# Mutating a minibinder against a Rieske domain-containing protein

A loop histidine, able both to hydrogen-bond and to pack with its ring, distinguishes this site on a Rieske domain-containing protein from Gammaproteobacteria. The rest of the site is largely hydrophobic or positively charged.

Target sequence: MPKYSVGSVNDIPPGQRKVTKVEGNKVIVFHLDSGFFATEASCPHLRLPLGKGDMLDGDVLQCPIHRAKFCVKTGDVKQWACFPPGIQLLNVVRGAKALKTYPVHIENDEVFVEF

Starting 68-residue binder: GFEDDDEMFEFAKKRAEEFLKRRFKNPEKLPEGVVILAITLIHLAIMEGKEFTPEMFEEGYRVYKALQ

The two are predicted to dock like this:
């Protein structure tokens, strides 16, 4: 599968993330203690931006709008959309959906994302 | 159309801000949940190709208040 450069490892210091667009896909690349990970940049709930979401427990990204929580390593839903009060009515027709993740490769200090 | 999800969200945020300024006397003092409600409803209308109406907000706002 093709892979695309998203920059140098030095562009994403430990504990930081980079939101970037590659081949028409907006992704977030995370530099966690356990390595580099990449996810889609829009929440699977309503496609709202995830880039400024809080990181919890070292590897759980919280959507800054509806507060859904996802493991960035696996895409697993840790909490579905739960904010604001009343969002539960929408959730009847928009059930939990995993966050899309992408393989990350490091070659000669360059970070690649596989699509 | 919008180039990406960020552009659509920023448009929905701007429209929500304009709507809330017309609807409330002190929109800067609104609870976060009310602001997010407006953004959500406008964003959803855009996604579905529908016109946002104040009545849509009032219905959601009634539910929001009932769940406080």
């Amino acid at each position: 599968m093709p892979k695309y450069s998203v920059g140098s490892v030095n562009d994403i210091p430990p504990g930081q993330r980079k939101v970037t667009k590659v081949e028409g896909n907006k992704v977030i690349v995370f530099h966690l203690d356990s390595g580099f990970f990449a996810t889609e940049a829009s929440c699977p709930h309503l496609r709202l931006p995830l880039g400024k979401g809080d990181m919890l427990d070292g590897d759980v990204l919280q959507c800054p709008i509806h507060r859904a929580k996802f493991c960035v390593k696996t895409g697993d839903v840790k909490q579905w959309a739960c904010f604001p009060p009343g969002i539960q009515l929408l959730n009847v027709v928009r059930g939990a959906k995993a966050l899309k993740t992408y393989p990350v490769h490091i070659e000669n200090d360059e970070v690649f994302v596989e699509f | 159309g919008f180039e990406d999800d960020d552009e659509m969200f920023e448009f929905a945020k701007k429209r929500a801000e304009e709507f809330l300024k017309r609807r409330f006397k002190n929109p800067e003092k609104l609870p976060e949940g009310v602001v997010i409600l407006a953004i959500t409803l406008i964003h959803l209308a855009i996604m579905e190709g529908k016109e946002f109406t104040p009545e849509m907000f009032e219905e959601g706002y009634r539910v929001y208040k009932a769940l406080q």

All structures and outcomes here are computed predictions, plausible but untested by experiment.

Initially, the binder's D4 and D6 formed salt bridges with target K26, D5 paired with target R47, and F9 lay against target L48, P49 and I65. Binder helix 2 hydrogen-bonded through T40 to that histidine, H66, while helix 3 covered target P84, P85 and L89. Each design was built from, and compared with, the best so far, called the template. Mutations always refer to the binder.

## G33V/I36M/L67H

G33V/I36M/L67H seemed to hurt predicted binding badly, leaving no reliable pose. In helix 2, I36 had nestled against target I65, F83 and P84, with G33 grazing the latter two; in helix 3, L67 had met target P85. Crowding where glycine had been is one possible cause.

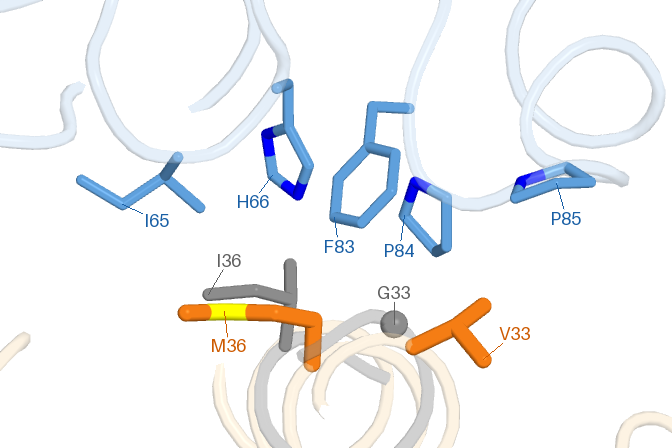
I36M and G33V near target I65, F83 and P84, with old side chains gray, new ones orange and target residues blue. These views use one predicted model apiece and draw its polar contacts as dashes; a bond that most other predictions lack is treated as absent in the text.

## F9I/E32D/L44M/Y64N

Modeling suggested that F9I/E32D/L44M/Y64N greatly loosened binding, with no trustworthy placement. The mutations removed the aromatic rings of F9 and Y64, the latter from target P84 and P85, and shortened E32, the salt-bridge partner of target R67. Binder L44 had been marginal.

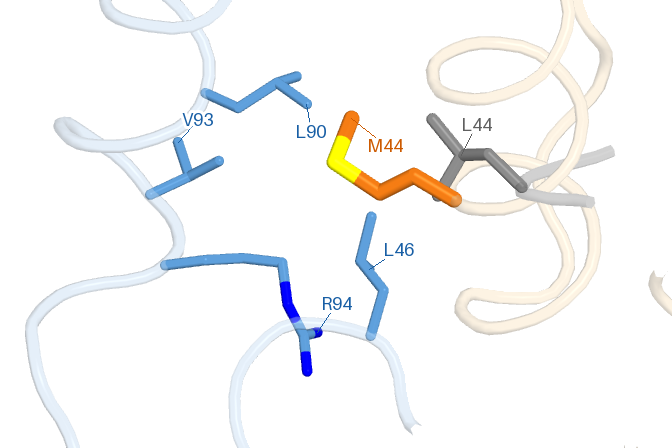
L44M beside target L46, L90 and R94.

## E3I/D6I/L44K

Predicted binding under E3I/D6I/L44K was severely impaired. I6 still touched target K26 and P49 but could not form a salt bridge, while K44 brought a charge to hydrophobic target L90 and V92. Either could be costly. Binder position 3 had no lasting contact before or after.

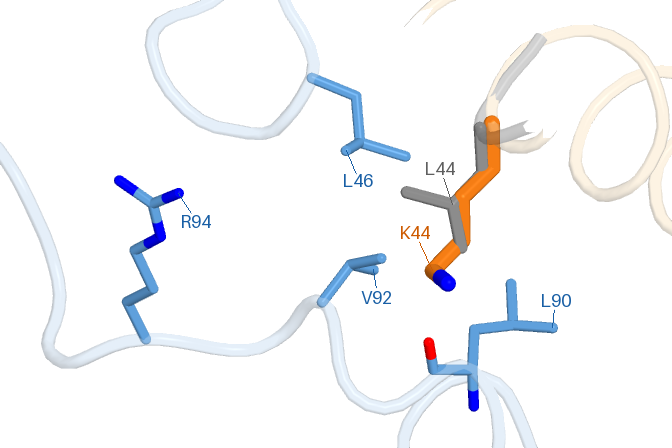
L44K near target L90 and V92.

## D6T/F9L/E32D/M47F

The thing to know about D6T/F9L/E32D/M47F is that it sharply weakened the modeled interaction. It altered acids paired with target K26 and R67, the F9 ring, and M47, which had rested on target L46. No dependable pose emerged to show which mattered.

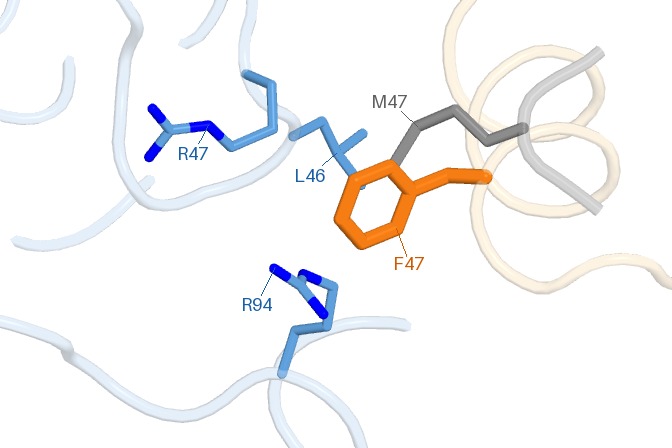
M47F beside target L46, R47 and R94.

## D6G/E32I/L37F

I read D6G/E32I/L37F as a large loss for predicted binding. Binder positions 6 and 32 gave up their salt bridges to target K26 and R67, and I36 slipped off target I65. New packing, of F37 on target P84 and D5 on target R47, apparently could not compensate.

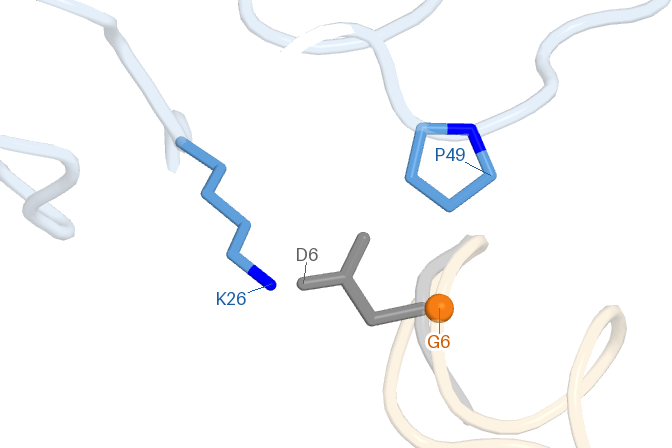
D6G near target K26 and P49.

## K13A/G33D/H43Y

In the calculations, K13A/G33D/H43Y appeared to compromise binding heavily, and the pose became uncertain. H43, in helix 2, had hydrogen-bonded to the target's L46 backbone, whereas K13 had no regular partner. Tyrosine's bulk, or an aspartate near target F83 and P84, may have fitted poorly.

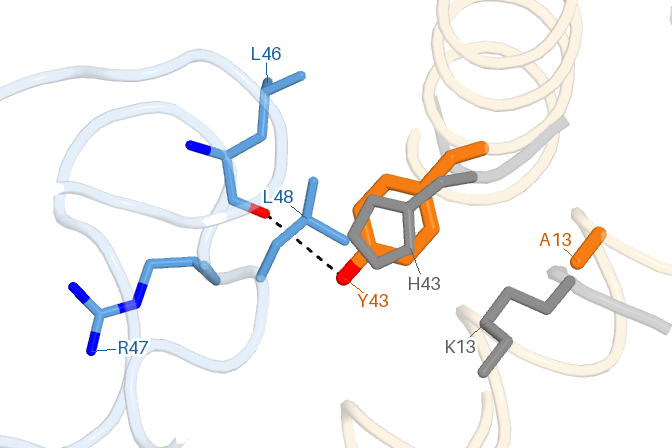
H43Y and K13A, with target L46, R47 and L48.

## D6Y/F9L/G33V

D6Y/F9L/G33V seemed to do great harm to predicted binding. With no credible pose, the causes remain guesses: removing an acid facing target K26, reducing coverage of target L48, P49 and I65, or crowding binder position 33. The starting binder remained the template.

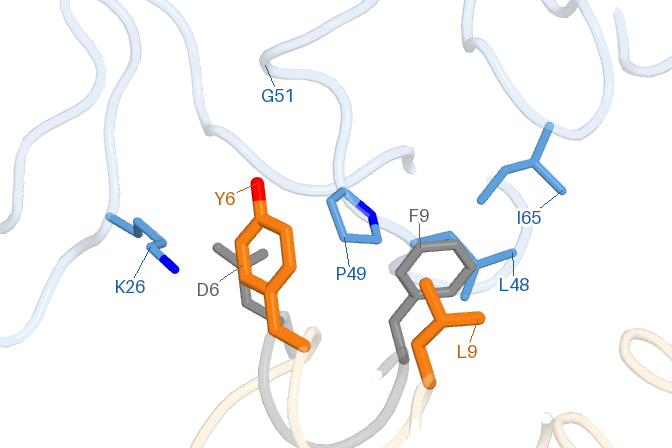
D6Y and F9L near target K26, L48, P49 and I65.

## A12V/E59A

The modeled complex suggested that A12V/E59A tightened binding, and this design became the template. Neither position, in helices 1 and 3 respectively, steadily touched the target before or after. Binder L44 settled against target L90, but the contacts do not explain how the mutations helped.

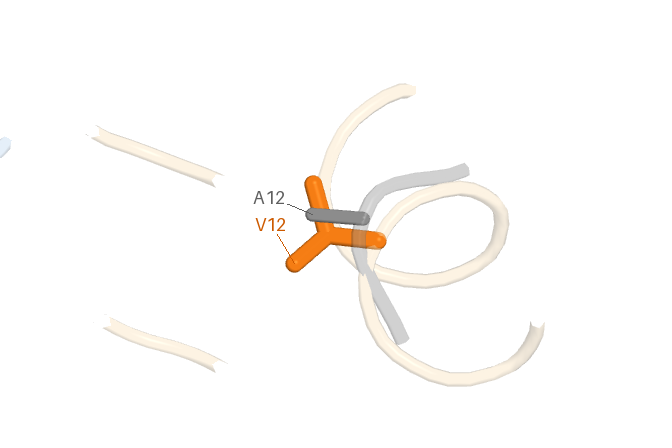
A12V, with no target residue near enough to draw.

## E32K/I36K/M47S

Computed binding under E32K/I36K/M47S was much poorer. K32 lost the salt bridge and presumably repelled target R67. K36 hydrogen-bonded to the target's P64 backbone but placed a charge beside hydrophobic I65 and F83. Binder S47 no longer reached target L46.

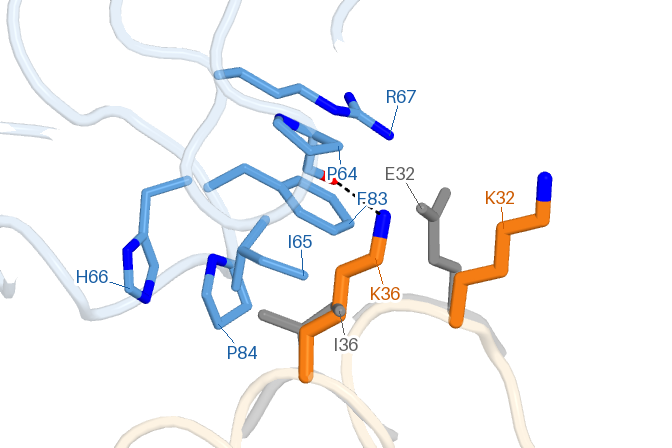
I36K and E32K near target P64, I65, R67 and F83.

## L37M/H43Y

The main point about L37M/H43Y is that it greatly weakened the predicted interaction. M37, like the leucine, only brushed target P84. Y43 stayed against target L48 but lost the hydrogen bond to target L46, and binder D6 left target P49. Tyrosine may have nudged the binder out of position.

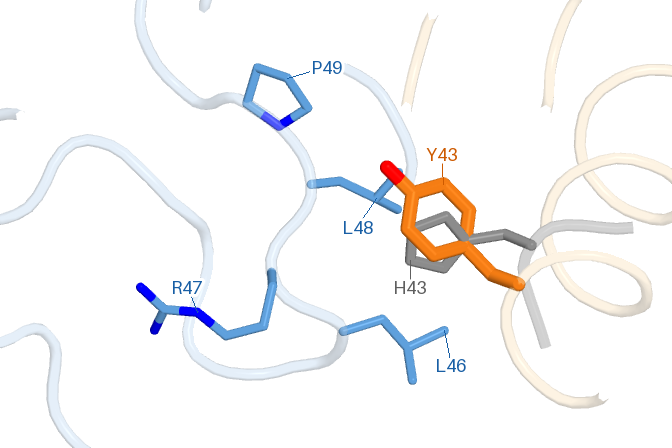
H43Y beside target L46, L48 and P49.

## M8R/I36V/L67A

As I see it, M8R/I36V/L67A was a gain for predicted binding, and it became the template. Where M8 had no steady contact, R8 reached from helix 1 to hydrogen-bond with the target's R47 backbone. The smaller V36 and A67 kept their hydrophobic partners. Binder V63 gained target G86, while M47 left target L46. The new hydrogen bond is an appealing explanation, though no design isolated it.

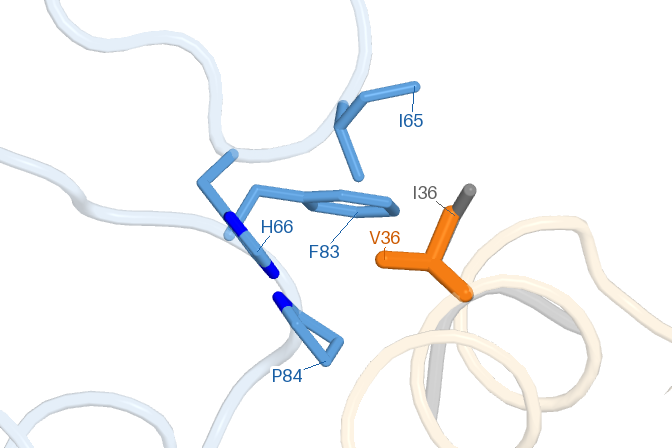
I36V against target I65, F83 and P84.

## R8K/F9N

By the model's account, R8K/F9N appeared to compromise binding severely. K8 lost the hydrogen bond to the target's R47 backbone. N9 took it over but gave up target P49 and I65, suggesting that a polar contact could not replace the ring's coverage.

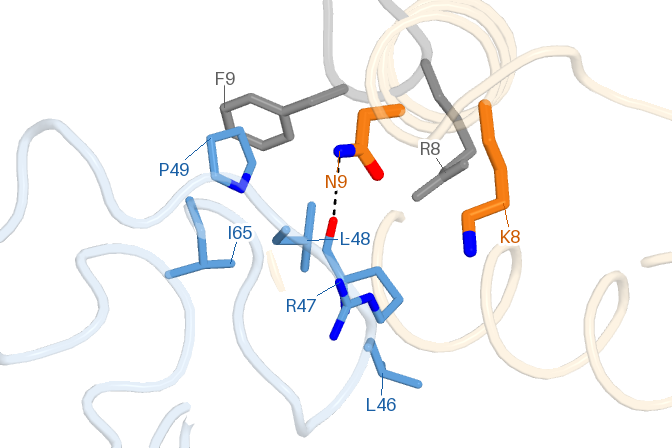
F9N and R8K near target R47, L48, P49 and I65.

## E17R/F19L/H43N

E17R/F19L/H43N seemed to do little to predicted binding, so the template stayed. N43 kept the hydrogen bond to the target's L46 backbone and the packing on its L48, as an amide can mimic histidine's polar nitrogen. Binder positions 17 and 19 remained outside the interface.

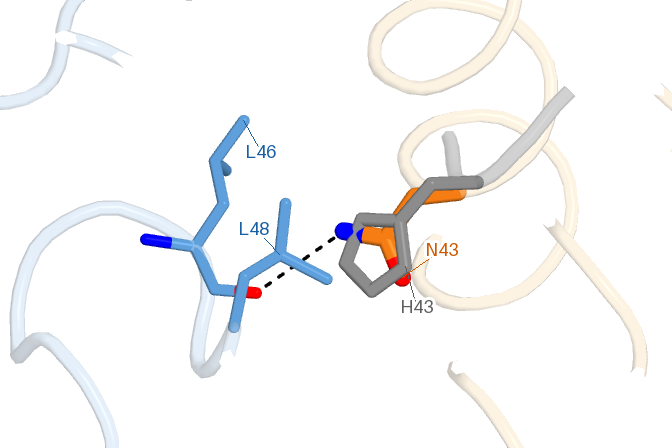
H43N beside target L46 and L48.

## F9Y/Y64N

The modeled complex suggested that F9Y/Y64N left binding about the same, and neither mutation was kept. Y9 covered target L48, P49 and I65 as phenylalanine had. N64 exchanged packing on target P84 and P85 for a hydrogen bond to the P85 backbone, perhaps an even trade.

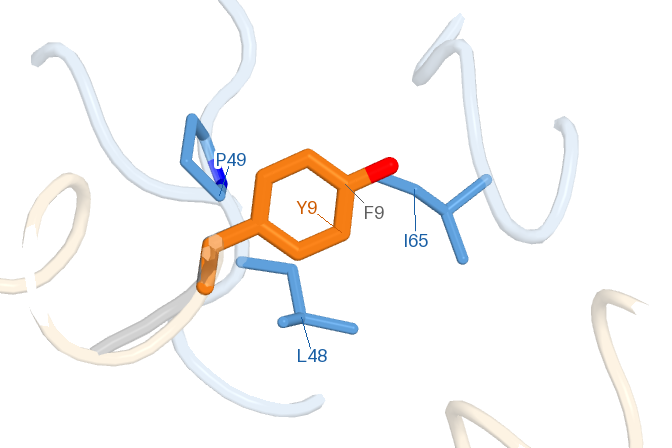
F9Y against target L48, P49 and I65.

## L37E/T40S/A67E

Expected binding under L37E/T40S/A67E was strongly impaired. S40 kept the hydrogen bond to target H66 but, lacking threonine's methyl, lost the packing. E37 and E67 lay against the target's uncharged P84–G86 stretch, probably a poor home for acids. Binder R8 also lost its hydrogen bond.

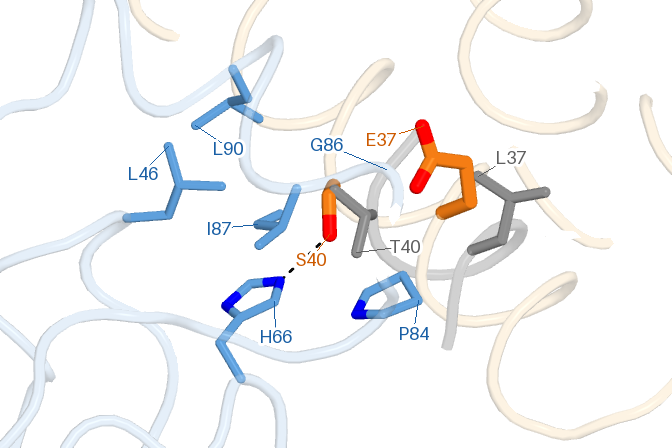
T40S and L37E near target H66, P84 and G86.

## L37M/Y64A

What matters about L37M/Y64A is that it weakened the computed interaction by a wide margin. M37 now leaned on target P84, but A64 scarcely reached target P85, and binder V63 lost target G86 and L89. Alanine supplied neither tyrosine's packing nor asparagine's hydrogen bond, which may have loosened helix 3.

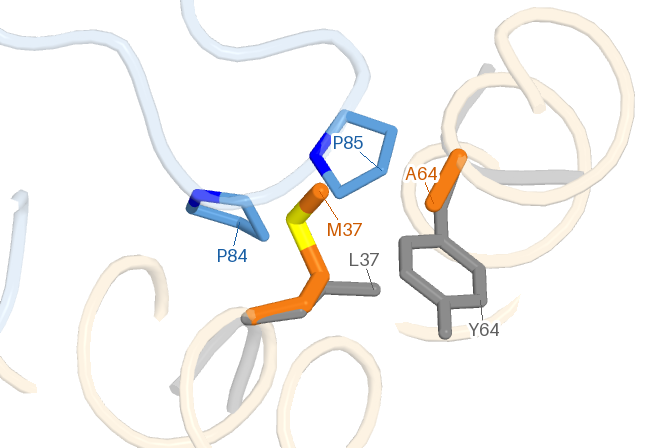
Y64A and L37M beside target P84 and P85.

## L20I/H43Y/A67L

To my eye, L20I/H43Y/A67L was a major loss for predicted binding. Binder position 20 stayed off the interface, L67 retained target P85, and Y43 this time kept the hydrogen bond to target L46. However, binder D4, D6 and R8 lost their respective contacts with target K26, P49 and R47, again suggesting displacement by tyrosine.

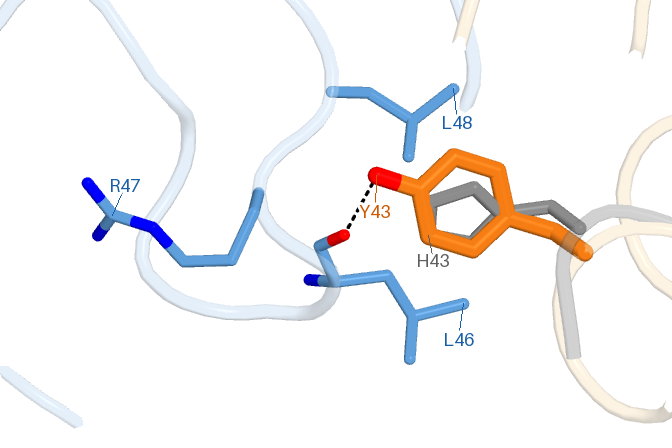
H43Y near target L46, R47 and L48.

## E7D/F11Y/R23Q/H43N

In the prediction, E7D/F11Y/R23Q/H43N appeared to boost binding, and it became the template. N43 preserved the hydrogen bond to the target's L46 backbone. Binder M47 picked up target L46 and R47, while L44 released target L46 and L90. Since an earlier design with H43N was neutral, the helix 1 mutations may have contributed, though they made no steady target contacts to explain it.

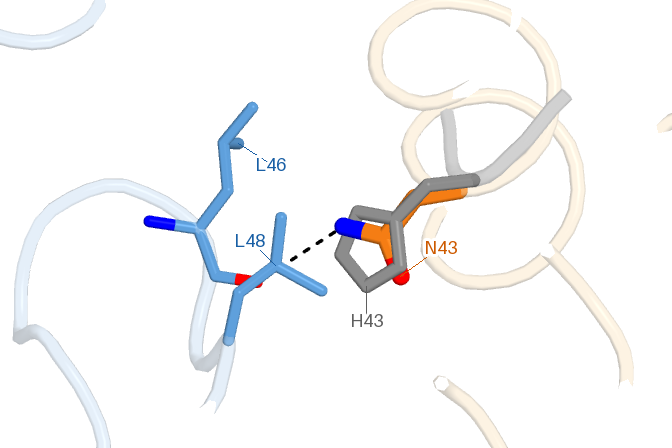
H43N beside target L46 and L48.

## What the target wants

The best design combined E7D/M8R/F11Y/A12V/R23Q/I36V/H43N/E59A/L67A. It was predicted to bind far better than the start, with a confidently modeled interface.

Final sequence: GFEDDDDRFEYVKKRAEEFLKRQFKNPEKLPEGVVVLAITLINLAIMEGKEFTPEMFEAGYRVYKAAQ

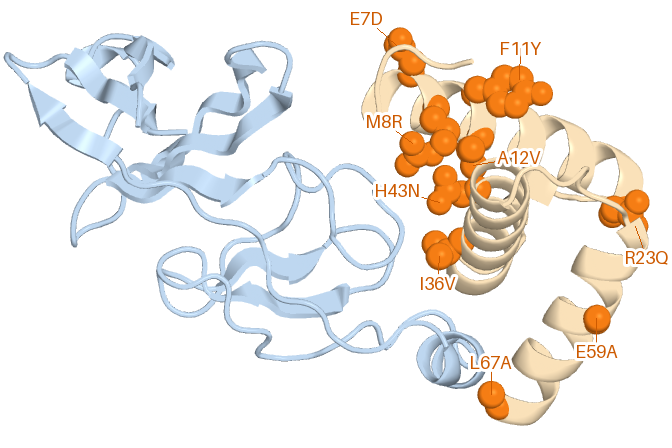
The final complex, with the target pale blue, the binder pale orange and mutated side chains as orange spheres.

Because mutations came in groups, preferences at single positions are inferences. The predictions favor acids at binder positions 4, 5, 6 and 32, facing target K26, R47 and R67. For packing, they favor an aromatic ring at 9, a branched hydrophobic residue at 36, and V63 and Y64 over the target's P84–L89 stretch, although asparagine was tolerated at 64 and alanine sufficed at 67. For hydrogen bonds, they favor threonine at 40 against target H66, with arginine at 8 and asparagine or histidine at 43 reaching the target backbone.

They argue against removing the acid at binder position 6, shortening or replacing E32, enlarging G33, putting tyrosine at 43 or alanine at 64, and adding charges at 36, 37, 44 or 67, where the binder meets mostly nonpolar target surface.